User: The target is a DUF2442 domain-containing protein from Cellvibrio sp. PSBB006.

Target: MPELSVKKAKHIKSHILDIEFSDGEHRLVDFAPFIFSVGHPDYERYKSESGFLTFKIEDGNLNWDDYTMIFPVEDLYSGKLAR

Starting nanobody, numbered sequentially: EVQLVESGGGLVQAGGSLRLSCAASGFTYRLLIMTWYRQAPGKEREWVAAIFKADITSYADSVKGRFTISRDNSKNTVYLQMNSLKPEDTAVYYCNVLVKREGRSILYYWGQGTQVTVSS

Predicted structure:
């Protein structure tokens, strides 16, 4: 079975991305629940939209600041993120 | 050889404690995220706890204050300390690891699951 991966991500608003996966499916994923609950200084910059939007698509996933913030692709696809 | 082995499950009385382990042997790569999930019969798998870079931890509301995730990088092992266990915690517990290989794709590994049964 082909490995699921992130192909594109489009900012919709606030901390919500429209993520296109390798199977052609799109998911709207809200990262705010994690970002505003994590409570660690390394994640504070992601509370602003400008900090949140620094992500890059690398290795078929969303990567913030050399994996400081990253989520399993399956969790992005299901929308069930750690919080 | 590369192996992901879960252990520590079993039968315990309500109010008791268990410590689950997820040991990754043979790994030479950077571990990015280690996550515990659980699934009770007839229910959806649910996220329980995760440990991120810099040992940042996050917990499901249903386990906050009772469960603690930690890791020992020298043993490539993640632990889930489960205290004040309730019958509602009865489930198969799975660990998931996300690893980065130098110059290669990110990989996900799942453990086989370990049964936790909490009797009243």
């Amino acid at each position: 079975m082909p490995e699921l991966s992130v192909k594109k991500a489009k900012h919709i608003k606030s901390h919500i991305l429209d993520i296109e996966f390798s199977d052609g499916e799109h998911r709207l994923v809200d990262f705010a629940p994690f970002i505003f609950s994590v409570g660690h200084p390394d994640y504070e910059r992601y509370k602003s939209e400008s900090g949140f939007l620094t992500f890059k698509i690398e290795d078929g996933n969303l990567n913030w600041d050399d994996y400081t913030m990253i989520f399993p692709v399956e969790d992005l696809y299901s929308g069930k993120l750690a919080r | 050889e590369v192996q992901l082995v879960e252990s520590g499950g079993g039968l315990v009385q309500a109010g008791g404690s268990l410590r689950l382990s997820c040991a990754a042997s043979g790994f030479t790569y950077r571990l990015l995220i280690m996550t515990w999930y659980r699934q009770a019969p007839g229910k959806e798998r649910e996220w329980v706890a995760a440990i991120f870079k810099a040992d940042i931890t996050s917990y499901a509301d249903s386990v906050k204050g009772r469960f603690t995730i930690s890791r020992d990088n020298s043993k490539n092992t993640v632990y889930l300390q489960m205290n004040s266990l309730k019958p509602e915690d009865t489930a198969v517990y799975y660990c998931n690891v996300l690893v980065k290989r130098e110059g290669r794709s990110i990989l996900y590994y799942w453990g086989q699951g370990t049964q936790v049964t909490v009797s009243s």

Expert: All structures and binding outcomes here are computed predictions rather than measurements.

User: Are the nanobody substitutions leucine 98 to tyrosine and tyrosine 108 to leucine worth keeping?

Expert: No, predicted binding declines. Leu98 rests against target Ile70, and Tyr108 hydrogen-bonds to target Asn61 and the Val73 backbone. Leucine cannot make those bonds, but the mutant has no reliable placement to show what happens.

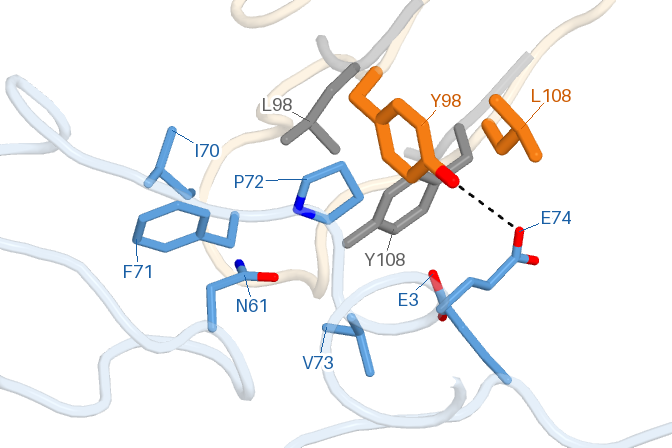
Leucine 98 to tyrosine and tyrosine 108 to leucine, old side chains gray and new orange, with target Asn61, Ile70 and Val73 in blue. Here and below, any dashes link polar atoms that lie close in one sampled model; the description keeps to bonds found in a majority of the models.

User: Is a mutant with leucine 32 to phenylalanine and isoleucines 56 and 106 to leucine worse than the parent?

Expert: No, they're predicted to be comparable, so the parent stays. Phe32 keeps target Tyr67 but loses Ile70, Leu56 trades target His40 for Phe34, and Leu106's backbone gains a hydrogen bond to target Asp59. Gains and losses may cancel.

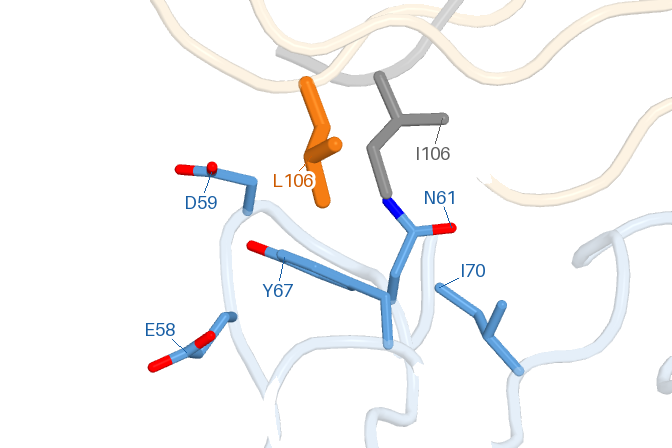
Isoleucine 106 to leucine, with target Asp59, Asn61 and Tyr67.

User: Do leucine 32 to isoleucine, phenylalanine 52 to proline and tyrosine 59 to methionine make a weaker or stronger partner?

Expert: Weaker, the prediction suggests. The new contacts are uncertain, but proline removes the aromatic ring lying against target Phe34 and Ala82 and could distort CDR2.

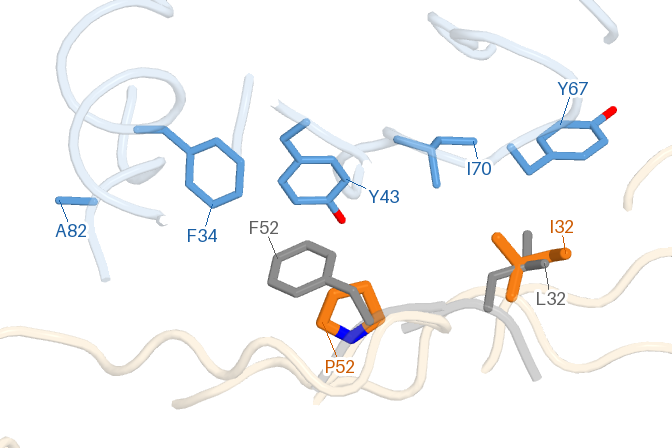
Phenylalanine 52 to proline and leucine 32 to isoleucine, with target Phe34, Tyr67 and Ala82.

User: Are arginine 30 to serine, leucine 32 to phenylalanine and lysine 100 to asparagine harmful or helpful?

Expert: Harmful, as modelled. Arg30 and Lys100 form salt bridges with target Asp66 and Asp59 respectively. Removing both charges plausibly hurts, though the mutant's position is unresolved.

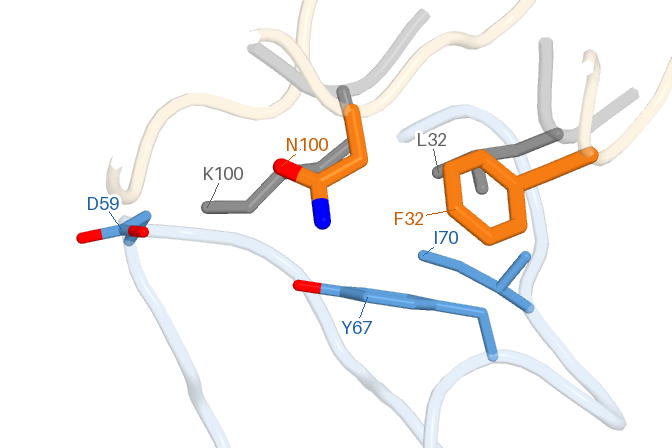
Leucine 32 to phenylalanine and lysine 100 to asparagine, with target Asp59 and Tyr67.

User: Characterise the effect of leucine 98 and tyrosine 108 to phenylalanine.

Expert: Unfavourable: predicted binding suffers. Phe108 lacks the hydroxyl for bonding to target Asn61, and Phe98 may crowd target Ile70. Without a dependable structure, both explanations are tentative.

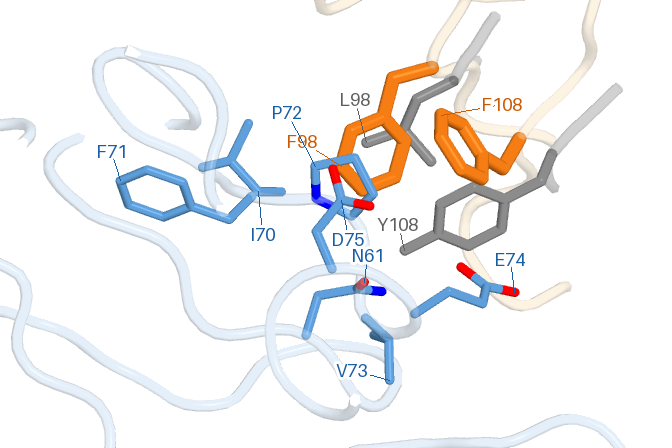
Leucine 98 and tyrosine 108 to phenylalanine, with target Asn61 and Ile70.

User: What happens with isoleucine 33 to arginine and isoleucine 56 to leucine?

Expert: Predicted binding stays put, as does the parent. Arg33 still covers target Ile70, Phe71 and Pro72 and adds a hydrogen bond to Ile70's backbone, perhaps offset by partly burying a charge. Leu56 preserves the old contacts.

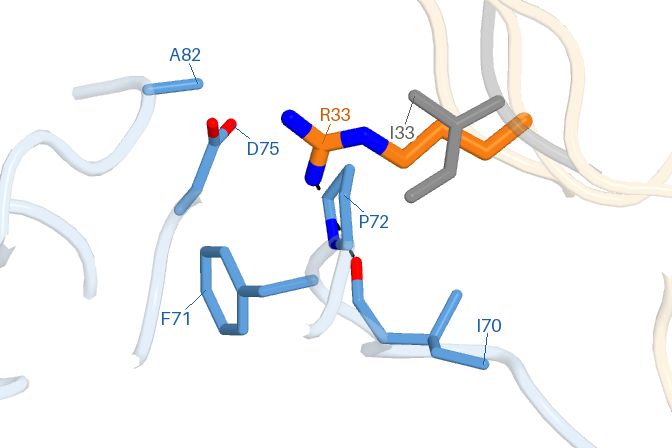
Isoleucine 33 to arginine, with target Ile70, Phe71 and Pro72.

User: Would lysine 100 to glycine with tyrosine 108 to glutamine be worth adopting?

Expert: No, computed binding declines. No clear arrangement emerges, but glycine cannot pair with target Asp59, and glutamine lacks the ring that lies against target Pro72 and Val73.

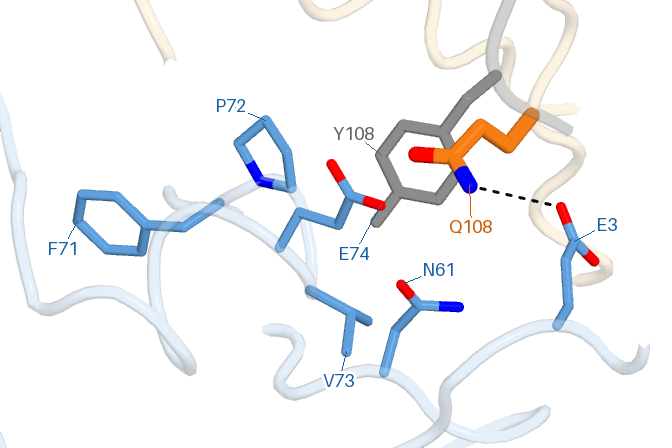
Tyrosine 108 to glutamine, with target Asn61, Pro72 and Val73.

User: Is binding worse with arginine 30 to asparagine, leucine 32 to isoleucine and leucine 98 to histidine?

Expert: Yes, it is predicted to be worse. Losing the charge facing target Asp66, or setting a polar ring beside target Ile70, could be responsible, although the mutant's contacts are unknown.

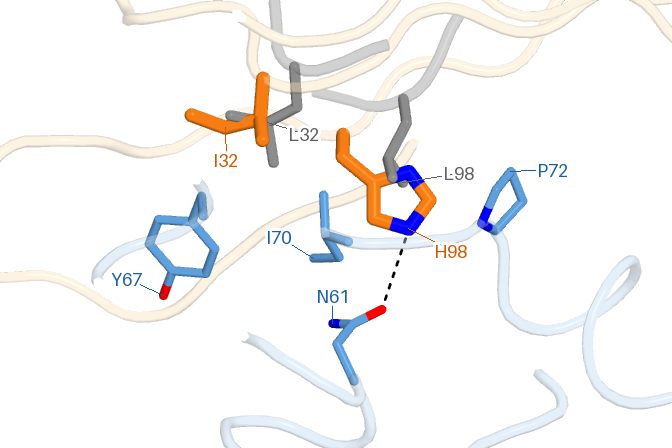
Leucine 98 to histidine and leucine 32 to isoleucine, with target Tyr67 and Ile70.

User: Is the mutant with arginine 30 to threonine, tyrosine 59 to isoleucine and lysine 100 to arginine weaker or stronger?

Expert: Apparently neither in the predictions, so the parent remains. Thr30 loses the salt bridge to target Asp66, but Arg100 takes it over, leaving target Asp59, which may compensate. Ile59 stays peripheral.

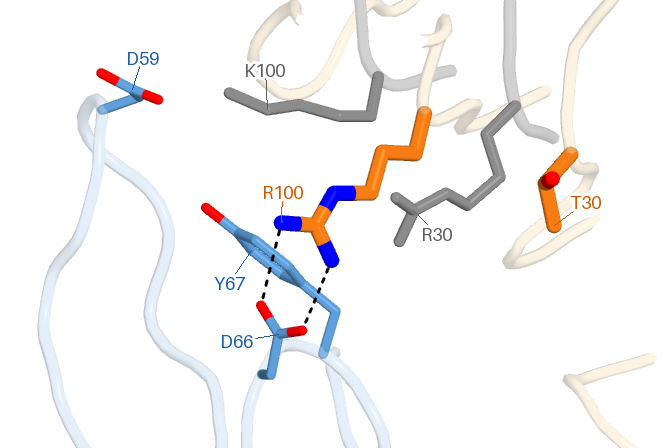
Lysine 100 to arginine and arginine 30 to threonine, with target Asp59 and Asp66.

User: Do alanine 54 to threonine and isoleucines 56 and 106 to valine harm or help?

Expert: They help predicted binding greatly, and this mutant becomes the parent. Ala54 has no stable contact, whereas Thr54 both touches and hydrogen-bonds to target Tyr43. Val56 retains target Val38, His40 and Tyr43, while Val106 keeps target Tyr67 but releases Asp59. The binder's Lys53 also gains a salt bridge to target Asp66. Threonine's hydroxyl is a likely contributor, though the substitutions are not separated.

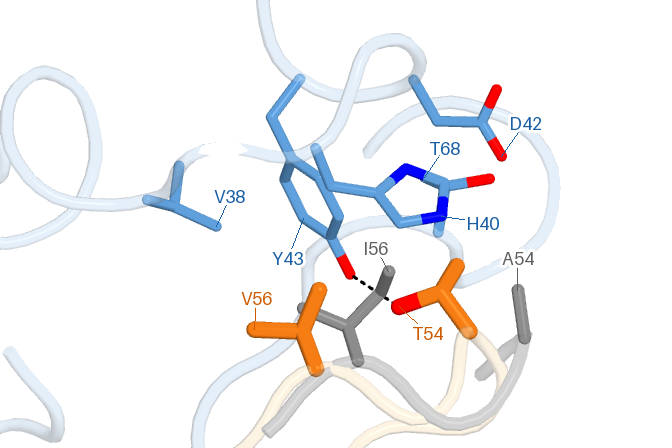
Isoleucine 56 to valine and alanine 54 to threonine, with target Val38, His40 and Tyr43.

User: How would you characterise phenylalanine 52 to leucine, lysine 53 to arginine and serine 58 to threonine?

Expert: Unfavourable: modelled binding suffers. The smaller Leu52 loses target Phe71 and Ala82. Arg53 gains a hydrogen bond to target Thr68 but loses the Asp66 salt bridge, and Thr58 drops the bond to target Arg83's backbone. Any of these losses could matter.

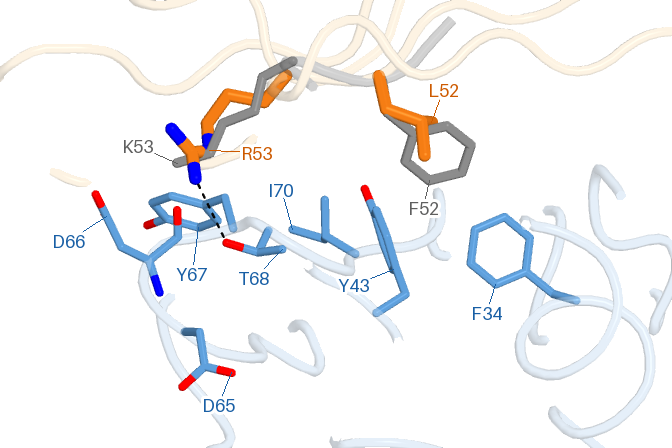
Lysine 53 to arginine and phenylalanine 52 to leucine, with target Phe34, Asp66 and Thr68.

User: Suppose we introduce serine 58 to lysine, serine 105 to tyrosine and tyrosine 108 to threonine. What happens?

Expert: Predicted binding increases, making this the parent. Ser58 reaches only target Ala82 and Arg83, while the longer Lys58 also lies along target Phe34 and Val38 and hydrogen-bonds to Ser37. Tyr105 settles against target Asp59. These gains seem to outweigh the loss of Tyr108's hydrogen bonds.

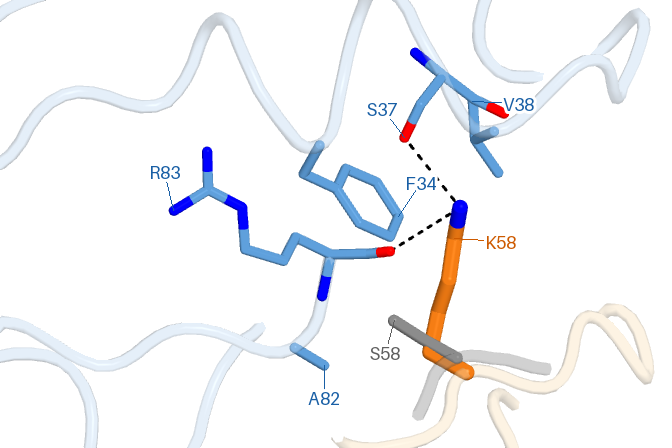
Serine 58 to lysine, with target Phe34, Ser37 and Val38.

User: Are leucine 32 to arginine, phenylalanine 52 to methionine and lysine 58 to glutamate worth keeping?

Expert: No, predicted binding declines sharply. The mutant cannot be placed reliably, but it puts a charge where Leu32 meets target Tyr67 and Ile70, removes Phe52's ring and reverses the charge near target Ser37.

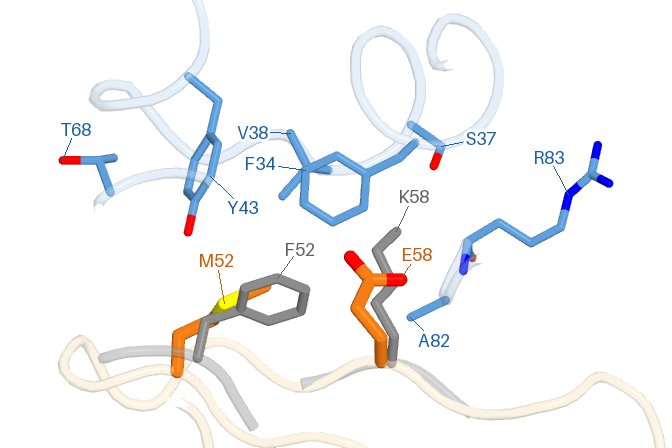
Lysine 58 to glutamate and phenylalanine 52 to methionine, overlaid on the parent's pose, with target Phe34 and Ser37.

User: Is binding worse with arginine 30 to asparagine, threonine 54 to proline and tyrosine 105 to proline?

Expert: Yes, far worse as computed. Asn30 loses the salt bridge to target Asp66, Pro54 loses target Tyr43, and Pro105 only grazes target Asp59. The missing polar anchors probably contribute.

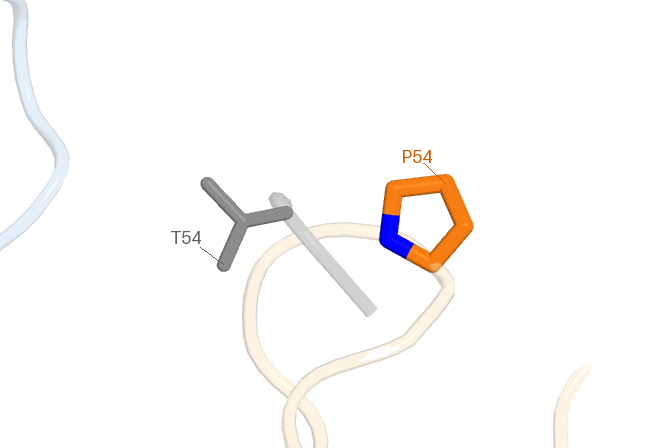
Threonine 54 to proline, with the parent overlaid on the mutant's pose and no target residue near enough to draw.

User: Do isoleucine 33 to leucine and tyrosine 105 to proline give a weaker or stronger partner?

Expert: Stronger, the prediction suggests, and this becomes the parent. In the outgoing parent Ile33 touches only target Pro72, while Leu33 also reaches target Ile70 and Phe71, so its branching may fit that hydrophobic stretch better. Pro105 maintains contact with target Asp59, which suggests that it does not by itself explain the previous mutant's decline.

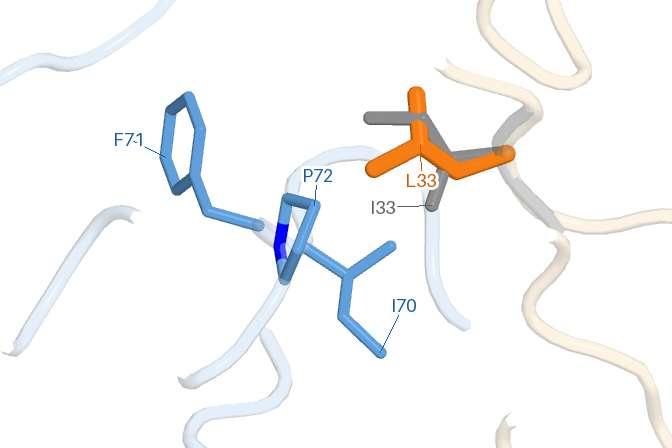
Isoleucine 33 to leucine, with target Ile70, Phe71 and Pro72.

User: Are arginine 30 to lysine, tyrosine 59 to tryptophan and leucine 98 to glutamate harmful or helpful?

Expert: Very harmful to predicted binding. Glu98 loses target Ile70, a nonpolar neighbour probably ill suited to a carboxylate. Lys30 no longer makes the salt bridge to target Asp66, and Trp59 stays marginal.

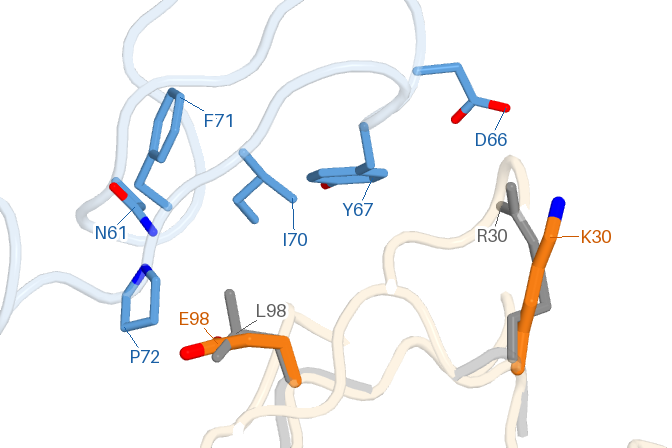
Leucine 98 to glutamate and arginine 30 to lysine, with target Asp66 and Ile70.

User: Characterise arginine 30 to lysine, lysine 58 to alanine and tyrosine 59 to phenylalanine.

Expert: Unfavourable: expected binding suffers. Here Lys30 holds the salt bridge to target Asp66, and Phe59 stays peripheral. That points toward the short Ala58, which loses target Phe34, Ser37 and Val38.

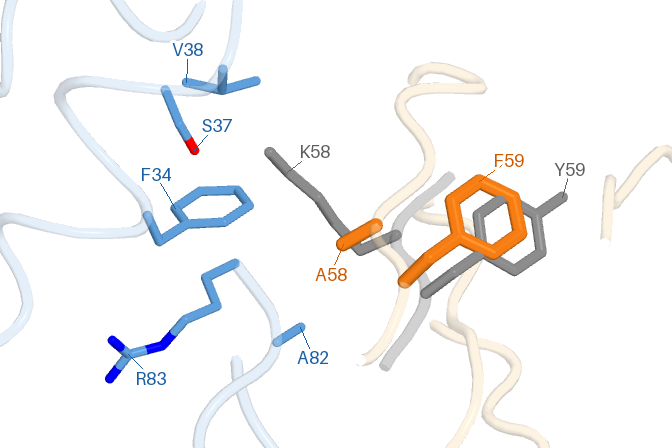
Lysine 58 to alanine and tyrosine 59 to phenylalanine, with target Phe34, Ser37 and Arg83.

User: What happens with threonine 54 to proline and threonine 108 to arginine?

Expert: Predicted binding decreases steeply, with no trustworthy structure. Proline cannot reproduce Thr54's hydrogen bond to target Tyr43. Thr108 has no lasting contact to lose, though arginine's bulk or charge could interfere.

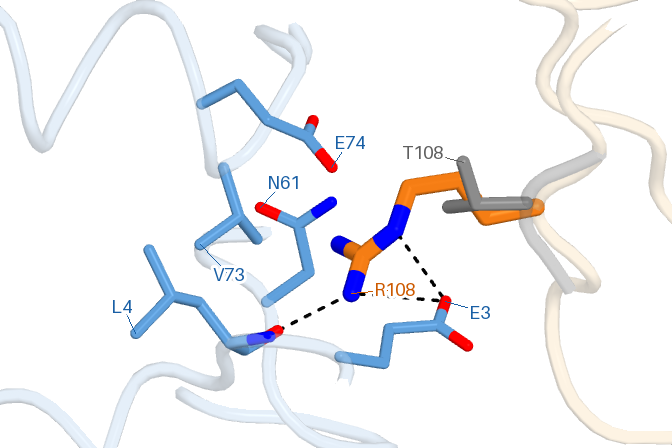
Threonine 108 to arginine, with target Glu3, Asn61 and Glu74.

User: Would leucine 32 to arginine, asparagine 96 to aspartate and proline 105 to glycine be worth adopting?

Expert: No, modelled binding falls greatly. Arg32 still meets target Tyr67 and Asp96 stays marginal, but Gly105 hardly reaches target Asp59. Arg30 also loses its salt bridge, and Phe52 loses target Phe71 and Ala82, suggesting a wider disturbance whose cause is unclear.

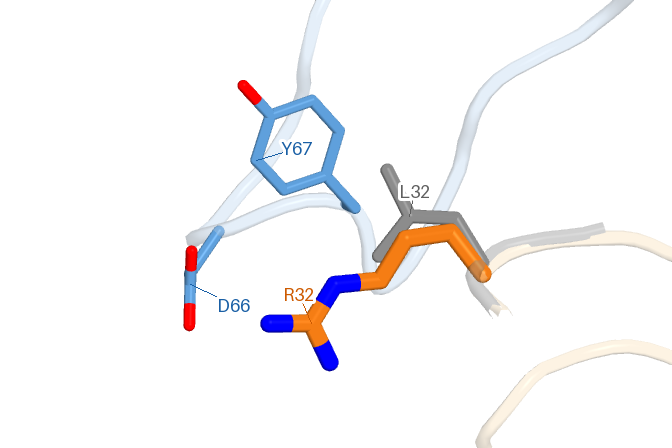
Leucine 32 to arginine, with target Asp66 and Tyr67.

User: Which design is best overall?

Expert: The current parent, predicted to bind far better than the start. It carries Leu33, Thr54, Val56, Lys58, Pro105, Val106 and Thr108.

Sequence: EVQLVESGGGLVQAGGSLRLSCAASGFTYRLLLMTWYRQAPGKEREWVAAIFKTDVTKYADSVKGRFTISRDNSKNTVYLQMNSLKPEDTAVYYCNVLVKREGRPVLTYWGQGTQVTVSS

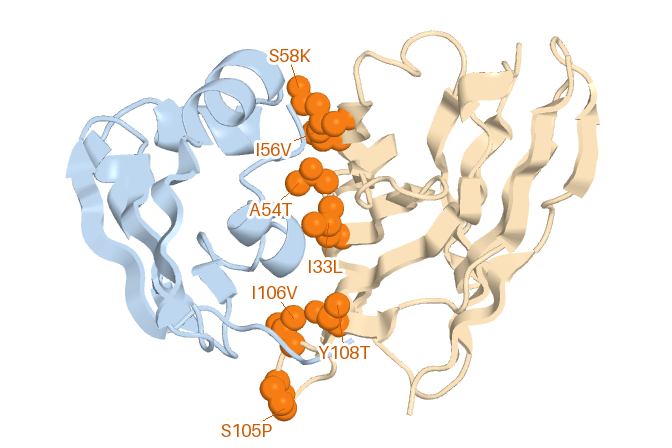
The final complex, target pale blue and binder pale orange, with substituted side chains as orange spheres.

User: What does this target want from a binder?

Expert: The predictions favour a hydrophobic centre: Leu33 and Leu98 on the target's Ile70 to Pro72 stretch, aromatic Phe52 against target Phe34, Phe71 and Ala82, and Leu32 and Val106 on target Tyr67.

Around it they favour Thr54's hydroxyl at target Tyr43, an aliphatic residue at 56 beside target Val38, the long Lys58 reaching target Ser37, and positive charges at 30 and 53 facing target Asp66.

They disfavour mutants with proline at binder position 52 or 54, arginine at 32, aromatic or acidic residues at 98, or alanine or glutamate at 58. Since every mutant combines substitutions, these preferences are inferences.